The binder covers a loop-rich surface on the delta subunit of a bacterial 2-oxoglutarate ferredoxin oxidoreductase, where polar and acidic side chains sit beside a hydrophobic patch of proline and leucine.

Target sequence: MAKARGRIEVDIDRCKGCGICLNACPLDLLEMDPDTINVKGYQPMRIHSPEKCIGCTNCALMCPDVVITVERL

The binder is an antibody Fv, with its heavy chain (HC) and light chain (LC) each numbered sequentially.

Starting binder: VH: QVQLVQSGAEVKKPGASVKVSCKAFGYTYTNPHMHWVRQAPGQGLEWVGWIYMGRGITNYAQKFQGRVTMTRDTSISTAYMELSRLRSDDTAVYYCARGYSGSSRLAIWGQGTMVTVSS VL: DIQMTQSPSSVSASVGDRVTIACRASESIFLFVNWYQQRPGKAPQLLIYASDYLESGVPSRFSGSGSGTDFTLTINSLQPEDFATYYCQQTRYPPYTFGGGTKLEIK

Backbone model:
Amino acid sequence: MAKARGRIEVDIDRCKGCGICLNACPLDLLEMDPDTINVKGYQPMRIHSPEKCIGCTNCALMCPDVVITVERL
Amino acid sequence: QVQLVQSGAEVKKPGASVKVSCKAFGYTYTNPHMHWVRQAPGQGLEWVGWIYMGRGITNYAQKFQGRVTMTRDTSISTAYMELSRLRSDDTAVYYCARGYSGSSRLAIWGQGTMVTVSS
Amino acid sequence: DIQMTQSPSSVSASVGDRVTIACRASESIFLFVNWYQQRPGKAPQLLIYASDYLESGVPSRFSGSGSGTDFTLTINSLQPEDFATYYCQQTRYPPYTFGGGTKLEIK
Repeated sequence: MAKARGRIEVDIDRCKGCGICLNACPLDLLEMDPDTINVKGYQPMRIHSPEKCIGCTNCALMCPDVVITVERL
Repeated sequence: QVQLVQSGAEVKKPGASVKVSCKAFGYTYTNPHMHWVRQAPGQGLEWVGWIYMGRGITNYAQKFQGRVTMTRDTSISTAYMELSRLRSDDTAVYYCARGYSGSSRLAIWGQGTMVTVSS
Repeated sequence: DIQMTQSPSSVSASVGDRVTIACRASESIFLFVNWYQQRPGKAPQLLIYASDYLESGVPSRFSGSGSGTDFTLTINSLQPEDFATYYCQQTRYPPYTFGGGTKLEIK
């Protein structure tokens, strides 16, 4: 049986780079983007292995700024 | 790939402070959470807290709130954990640990630092 | 805080045996459990993450299962190097508490 799949989207310009969502991912798929500084001067979050996302939504639930959207595929 | 090397063993008296370092070697362009976990002799693992290496934001277990301070120096890829007002029951091996990209999937562990608190 | 109750606290087994170690969370933690092996004098090593994902380089005789509150680590066909202490850890909410450990001893 295949695992559930999901996709996340980040509102890059609202992300404050707090890193809380990184601990929320059980699969260690999230990182703070080393190549990007957003308009507020923060390193936003990105997903480095989007094909492995299971759509559990924990990253979105834990984000204090509510900048993560999760879609079940 | 990434290795964590911790500072050497420490012997302290009750009431003193100790500061343990954890230096990362290898590929380090990501900014992980560094977790600290301790283990008293013959006992289980106890989570102390984490520090987000990118911004220095911390989260401590309630038991250590007010006595533990976690810091980092990103220019040398090093995390620190300082524990103050030491008691004999703080005698333990202190580990740093991290995930590959920054999660609580603690795949990478330091070798441990023994801290002994005795009169 | 979420408490992780691990059982048994110790088990004696022989090479080739199948061993199952249980971990129960005080509240639902979905799949947010990791399992670690610790050999005497060594740092813990990650075996299983997210309840049933095998860490790279870990032998396939190790497997995890469970969701919600009840989780298991299973070791099929024990090898001499598997005699160690095993810990579960919840990763849903800080503090990221560990179970009390299970010492696996050779019979």

Initially, CDR-H3 gathers around target Asp28, CDR-H1 and CDR-H2 meet target Asn23, and the LC covers target Pro26 and Leu27. Every structure and binding outcome here is predicted rather than measured. Each design is built on and compared with the best so far, the baseline, and its substitutions carry forward only if it does better.

## Design 1: Three loops

Introducing HC R55F, HC G102L and LC Y96Q sharply lowers predicted affinity. The original residues contact target Lys16 and Tyr42, Asp28, and Asn23, respectively. The variant cannot be placed reliably, so the cause stays open.

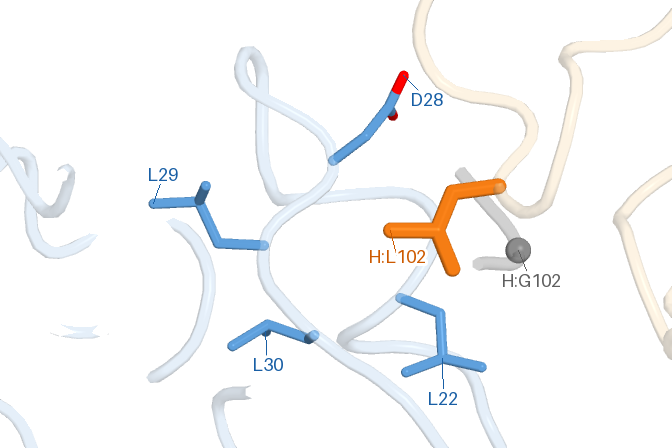
HC G102L near target Leu22 and Asp28, with the old side chain gray, the new one orange and target residues blue. These views use one predicted model apiece and draw its polar contacts as dashes; the discussion ignores those that don't recur across predictions.

## Design 2: Reversing a charge

HC R105E renders the binder far less potent in predicted binding. HC Arg105 hydrogen-bonds to the backbone of target Leu27 and rests against Asp28. Glutamate may repel that aspartate, though no dependable pose emerges.

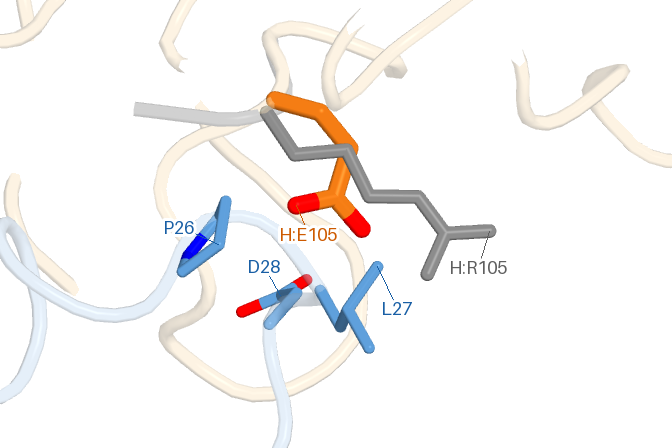
HC R105E, overlaid on the earlier pose, beside target Leu27 and Asp28.

## Design 3: Removing a hydroxyl

The HC Y52F variant is predicted to outperform the baseline, and replaces it. Both rings lie against target Cys18, Gly19 and Met32. This largely nonpolar patch may prefer phenylalanine, even though HC Ser101 loses a hydrogen bond to the target Asp28 backbone.

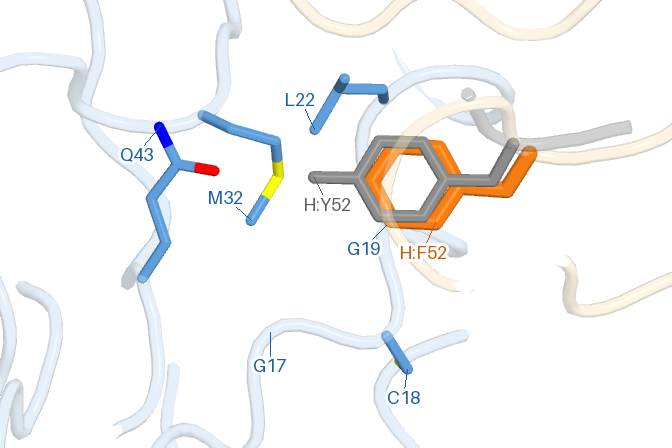
HC Y52F beside target Cys18, Gly19 and Met32.

## Design 4: An acid in CDR-H3

Carrying HC R55Y, S101D and S104G, the binder is severely impaired in modelled binding. HC Asp101 loses serine's hydrogen bonds to target Asp28 and His48, plausibly through repulsion by Asp28. HC Tyr55 trades a bond to target Lys16 for packing against Gly17, while the bond from HC position 104 switches from target Asn23 to Asp28.

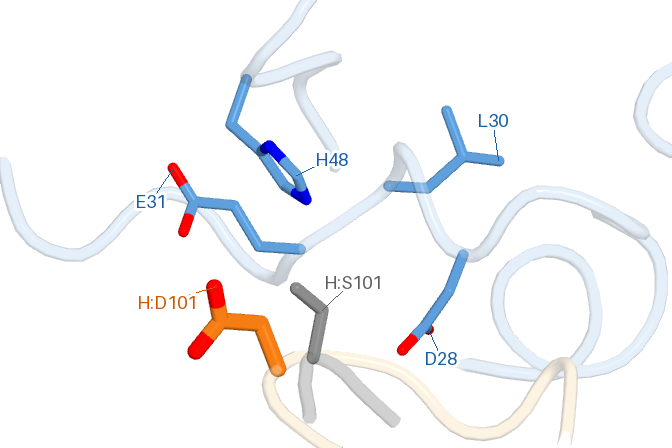
HC S101D near target Asp28 and His48.

## Design 5: Isoleucine and lysine

The complex bearing HC G99I and S103K is predicted to be looser. HC Lys103 abandons serine's hydrogen bonds to target Asp28 and only grazes Lys52, while HC Ile99 finds no stable contact. Neighboring backbone bonds to target Asp28 also disappear, suggesting a displaced loop.

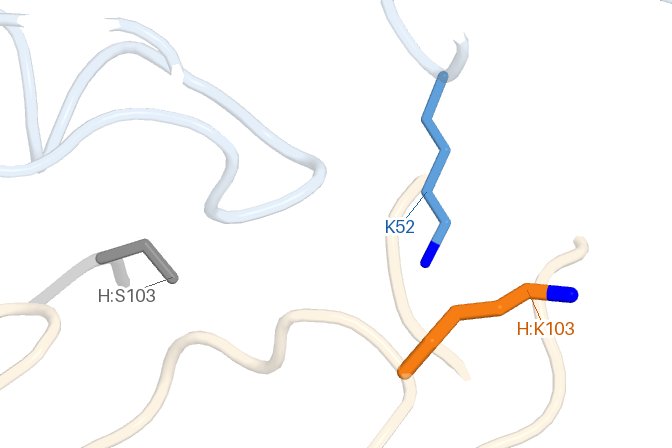
HC S103K near target Lys52, with the old binder overlaid on the new pose.

## Design 6: Both CDR3 loops

With HC G102Y, HC S103N and LC Y96N in place, predicted binding falls steeply. HC Tyr102 adds packing against target Leu22 and Glu31, but HC Asn103 lacks serine's side-chain bond to target Asp28. LC Asn96 scarcely reaches target Asn23, which also loses its bond to HC His33.

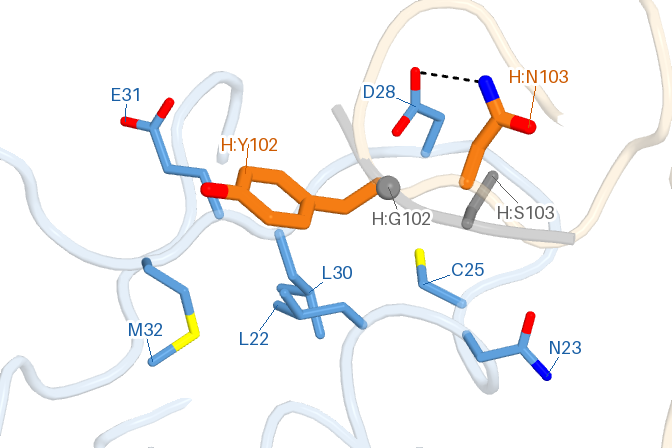
HC G102Y and S103N near target Leu22, Asp28 and Glu31.

## Design 7: A larger LC ring

Introducing HC R105K, LC F32W and LC P94R lowers predicted affinity. LC Trp32 keeps its packing and adds a bond to the target Ala24 backbone. However, HC Lys105 loses arginine's bond to target Leu27, LC Arg94 finds no steady partner, and LC packing elsewhere against target Cys56 and Met62 disappears.

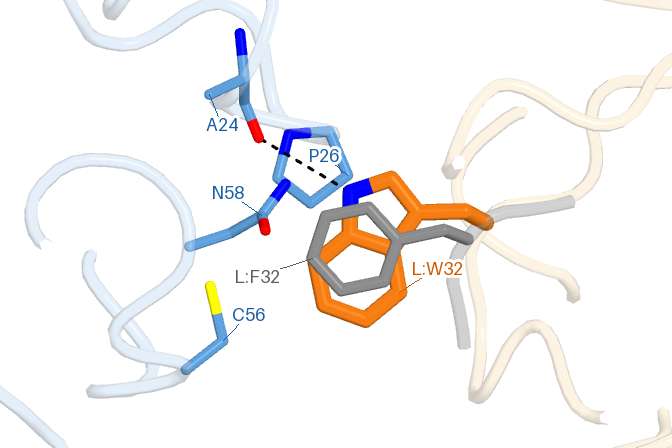
LC F32W beside target Ala24, Pro26, Cys56 and Asn58.

## Design 8: Threonine and arginine

HC I57T and Y100R render the binder more potent in predicted binding, and both join the baseline. HC Thr57 gives up packing against target Cys18, while HC Arg100 keeps the backbone bond to target Asp28. Target Asn23 gains a bond from HC Ser104 but loses contacts with HC His35 and Trp50. Positive charge may suit this acidic neighborhood, though the contacts don't clearly explain the gain.

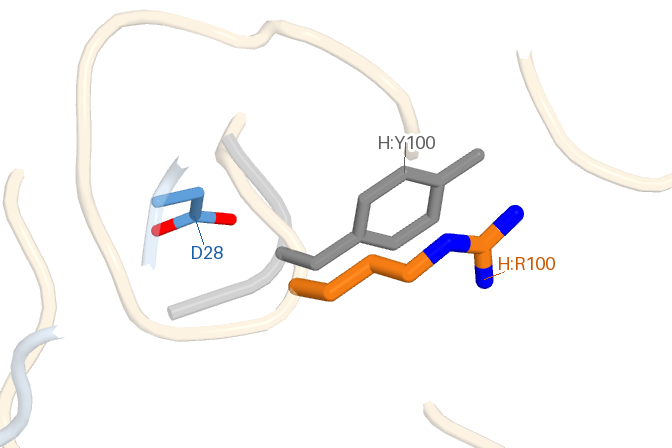
HC Y100R beside target Asp28.

## Design 9: Glutamate, alanine and isoleucine

The variant with HC N31E, HC G102A and LC L31I is predicted to perform far worse than the baseline. HC Glu31 loses asparagine's hydrogen bond to target Gln43 and packing against Met32. HC Ala102 retains its backbone bond to target Asp28 and meets Leu22, while LC Ile31, like leucine, only brushes target Ile54.

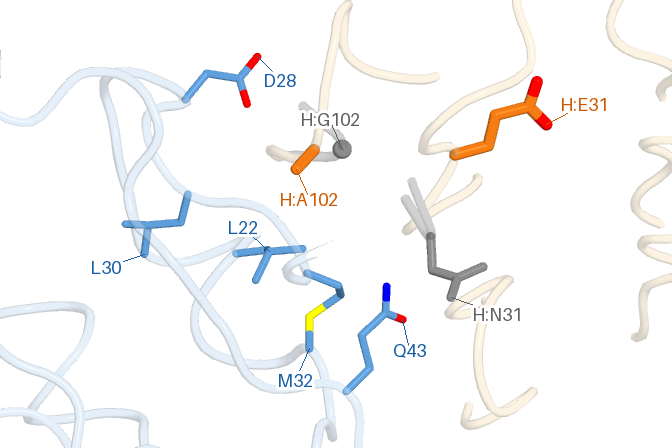
HC G102A and N31E near target Leu22, Asp28, Met32 and Gln43.

## Design 10: A framework position

Carrying LC Y49I, the binder is impaired in predicted binding. Isoleucine still meets target Leu27, but HC Ser103 loses its side-chain bond and packing with target Asp28. The tyrosine may help set how both chains sit on the target.

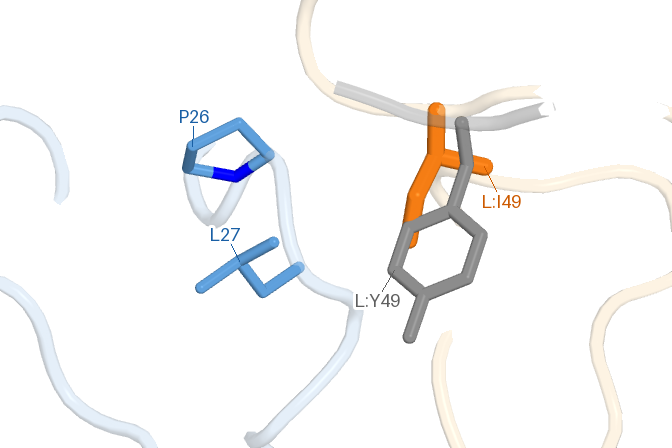
LC Y49I beside target Pro26 and Leu27.

## Design 11: Replacing three aromatics

The complex bearing HC Y29H, HC W50N and LC Y96S is predicted to be tighter and becomes the baseline. HC His29 settles against target Pro34, which tyrosine only skims. The other two replaced rings hardly reach target Asn23, so shrinking them probably costs little. LC Leu31 also gains packing against target Pro26. No single substitution can take the credit.

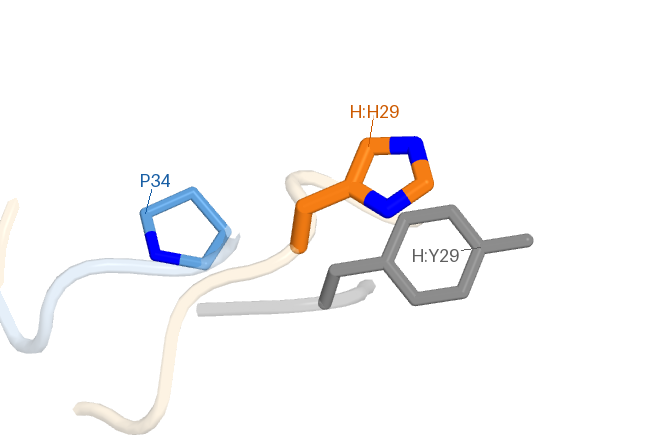
HC Y29H beside target Pro34.

## Design 12: Two serines and a tyrosine

With HC S101R, HC S103F and LC Y49F in place, computed binding drops sharply. HC Arg101 leaves target Asp28 to form a salt bridge with Glu31, but approaches the target's positively charged Arg46. HC Phe103 meets target Leu22 but has no hydroxyl for Asp28, and LC Phe49 only grazes target Leu27.

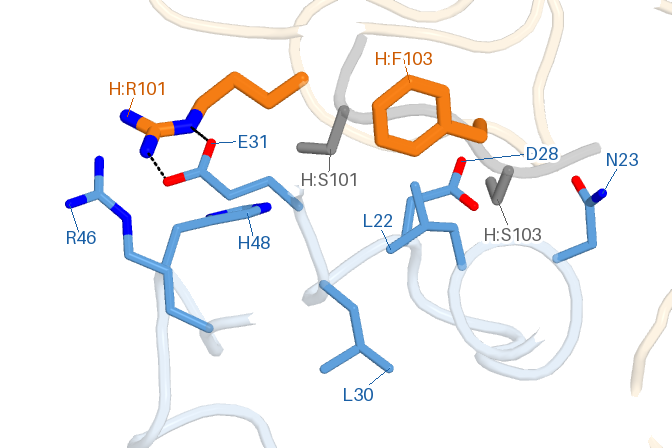
HC S101R and S103F near target Leu22, Asp28, Glu31 and Arg46.

## Design 13: One methyl group

Introducing HC S103T greatly lowers predicted affinity. Threonine keeps the backbone bond to target Asp28, but its side chain turns to Asn23. HC Arg100 and Ser101 lose their backbone bonds to target Asp28, suggesting that even slight extra bulk rearranges the loop.

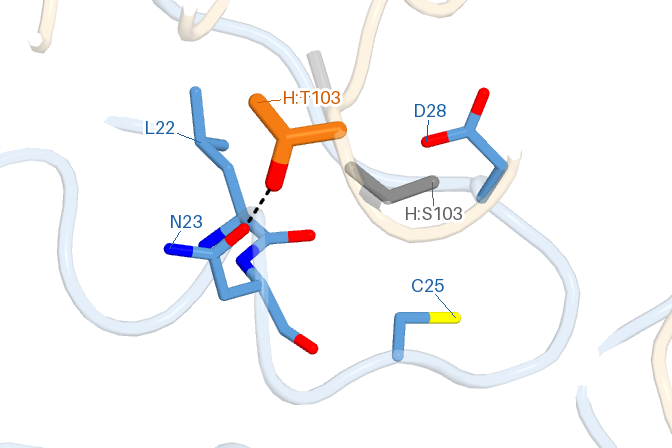
HC S103T near target Asn23 and Asp28.

## Design 14: Neighbors in CDR-H1

HC P32H and H33D render the binder much less potent in modelled binding. HC Asp33 still hydrogen-bonds to target Asn23 but lacks histidine's packing there and against Gly19. HC His32 scarcely meets target Leu22, and removing proline may also loosen the loop.

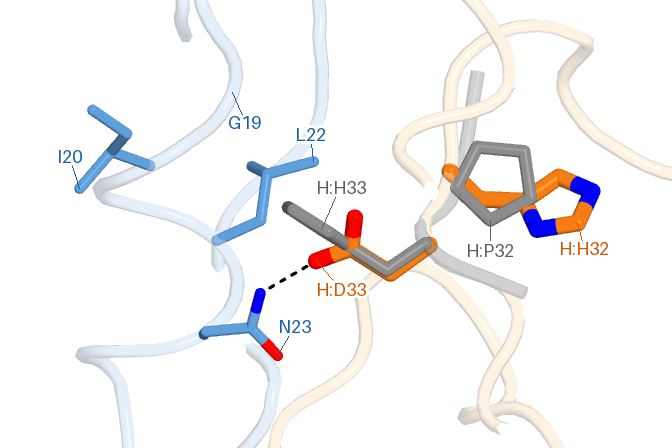
HC H33D and P32H near target Gly19, Leu22 and Asn23.

## Design 15: A charge on each chain

The variant with HC G102K and LC Y53D is predicted to fare far worse than the baseline. HC Lys102 exchanges glycine's backbone bond to target Asp28 for a salt bridge with Glu31. LC Asp53 loses tyrosine's packing against target Lys3 and Leu27 without forming a salt bridge of its own.

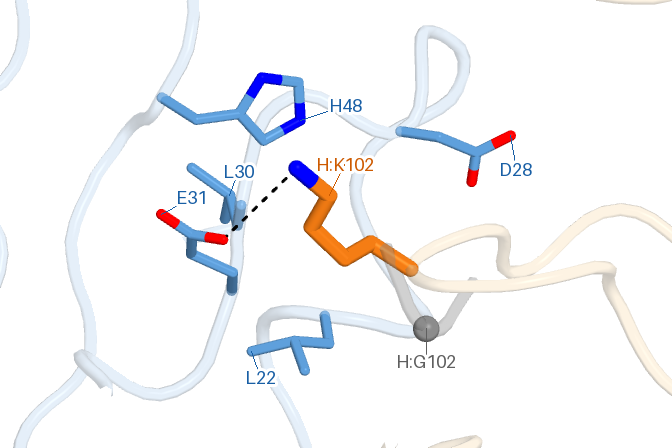
HC G102K near target Asp28, Glu31 and His48.

## Design 16: Larger residues in CDR-H3

Carrying HC G102I and S104N, the binder is heavily impaired in predicted binding. HC Ile102 leans on target His48 instead of bonding to Asp28. HC Asn104 trades serine's bonds to target Asn23 for contacts with Leu22 and Asp28, as though the loop has slid.

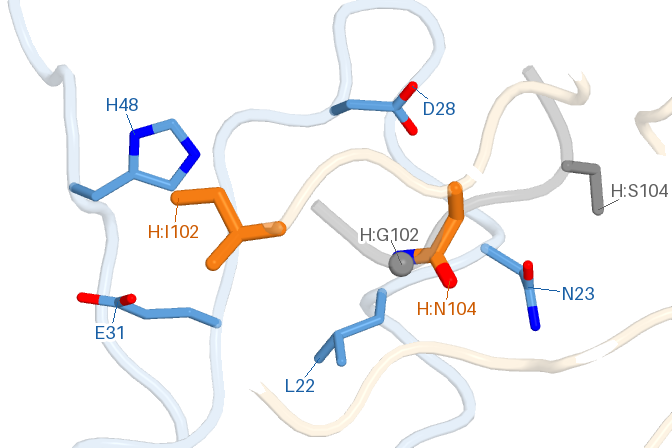
HC G102I and S104N near target Asn23, Asp28 and His48, with the old binder overlaid on the new pose.

## Design 17: Loops and framework

The complex bearing HC N50D, HC G102I and LC Y49F is expected to be much looser. HC Asp50 gains a bond to target Asn23, and LC Phe49 stays against target Leu27. HC Ile102 meets target Glu31 and His48, but HC positions 100 to 102 lose their backbone bonds to target Asp28, a likely cost.

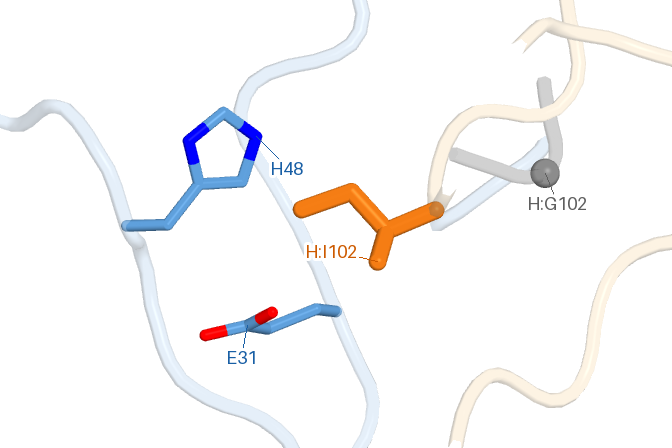
HC G102I near target Glu31 and His48, with the old binder overlaid on the new pose.

## Design 18: CDR-H1 and CDR-H3

With HC N31S, G102M and R105Y in place, predicted binding falls steeply. HC Met102 adds packing against target Leu22, Leu30 and Glu31. That apparently cannot offset losses elsewhere: HC Ser31 lets go of target Met32 and Gln43, and HC Tyr105 lacks arginine's bond to target Leu27.

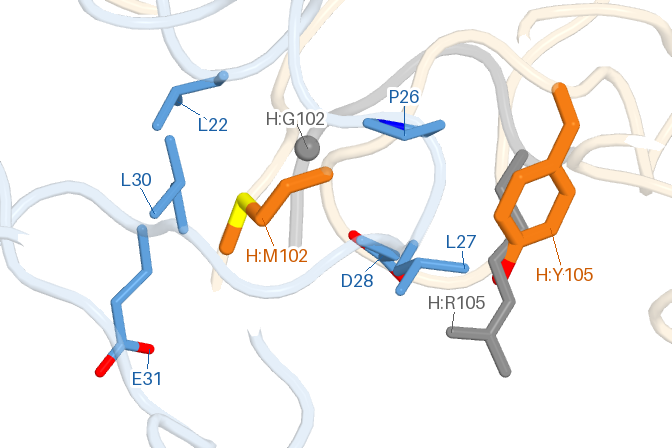
HC G102M and R105Y near target Leu22, Leu27, Asp28 and Glu31.

## What this target wants

Design 11 is the best overall, with far better predicted binding than the start. It carries HC Y29H, W50N, Y52F, I57T and Y100R, plus LC Y96S.

Final binder: VH: QVQLVQSGAEVKKPGASVKVSCKAFGYTHTNPHMHWVRQAPGQGLEWVGNIFMGRGTTNYAQKFQGRVTMTRDTSISTAYMELSRLRSDDTAVYYCARGRSGSSRLAIWGQGTMVTVSS VL: DIQMTQSPSSVSASVGDRVTIACRASESIFLFVNWYQQRPGKAPQLLIYASDYLESGVPSRFSGSGSGTDFTLTINSLQPEDFATYYCQQTRYPPSTFGGGTKLEIK

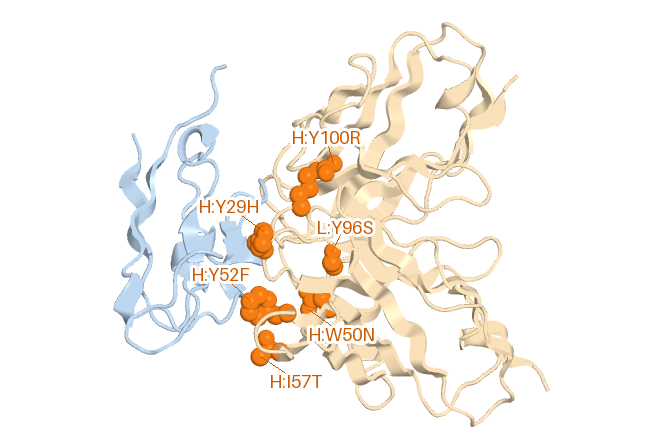
The final complex, with the target pale blue, the binder pale orange and side chains that differ from the start as orange spheres.

The predictions favor a CDR-H3 that surrounds target Asp28 with backbone and serine hydrogen bonds: small HC Ser101, Gly102, Ser103 and Ser104, flanked by Arg100 and Arg105. Every replacement of HC Gly102 fares far worse, though always alongside other substitutions.

Around that center, they favor HC His33 against target Gly19 and Asn23, the HC Asn31 amide bonding to target Gln43, and nonpolar HC Phe52 over target Cys18 and Met32. The aromatic LC Phe32, Tyr49 and Tyr53 cover target Pro26 and Leu27.

They disfavor acidic side chains near target Asp28 and added bulk at HC positions 101 to 103. In these models, new packing or a salt bridge to target Glu31 does not make up for disturbing the hydrogen bonds around Asp28.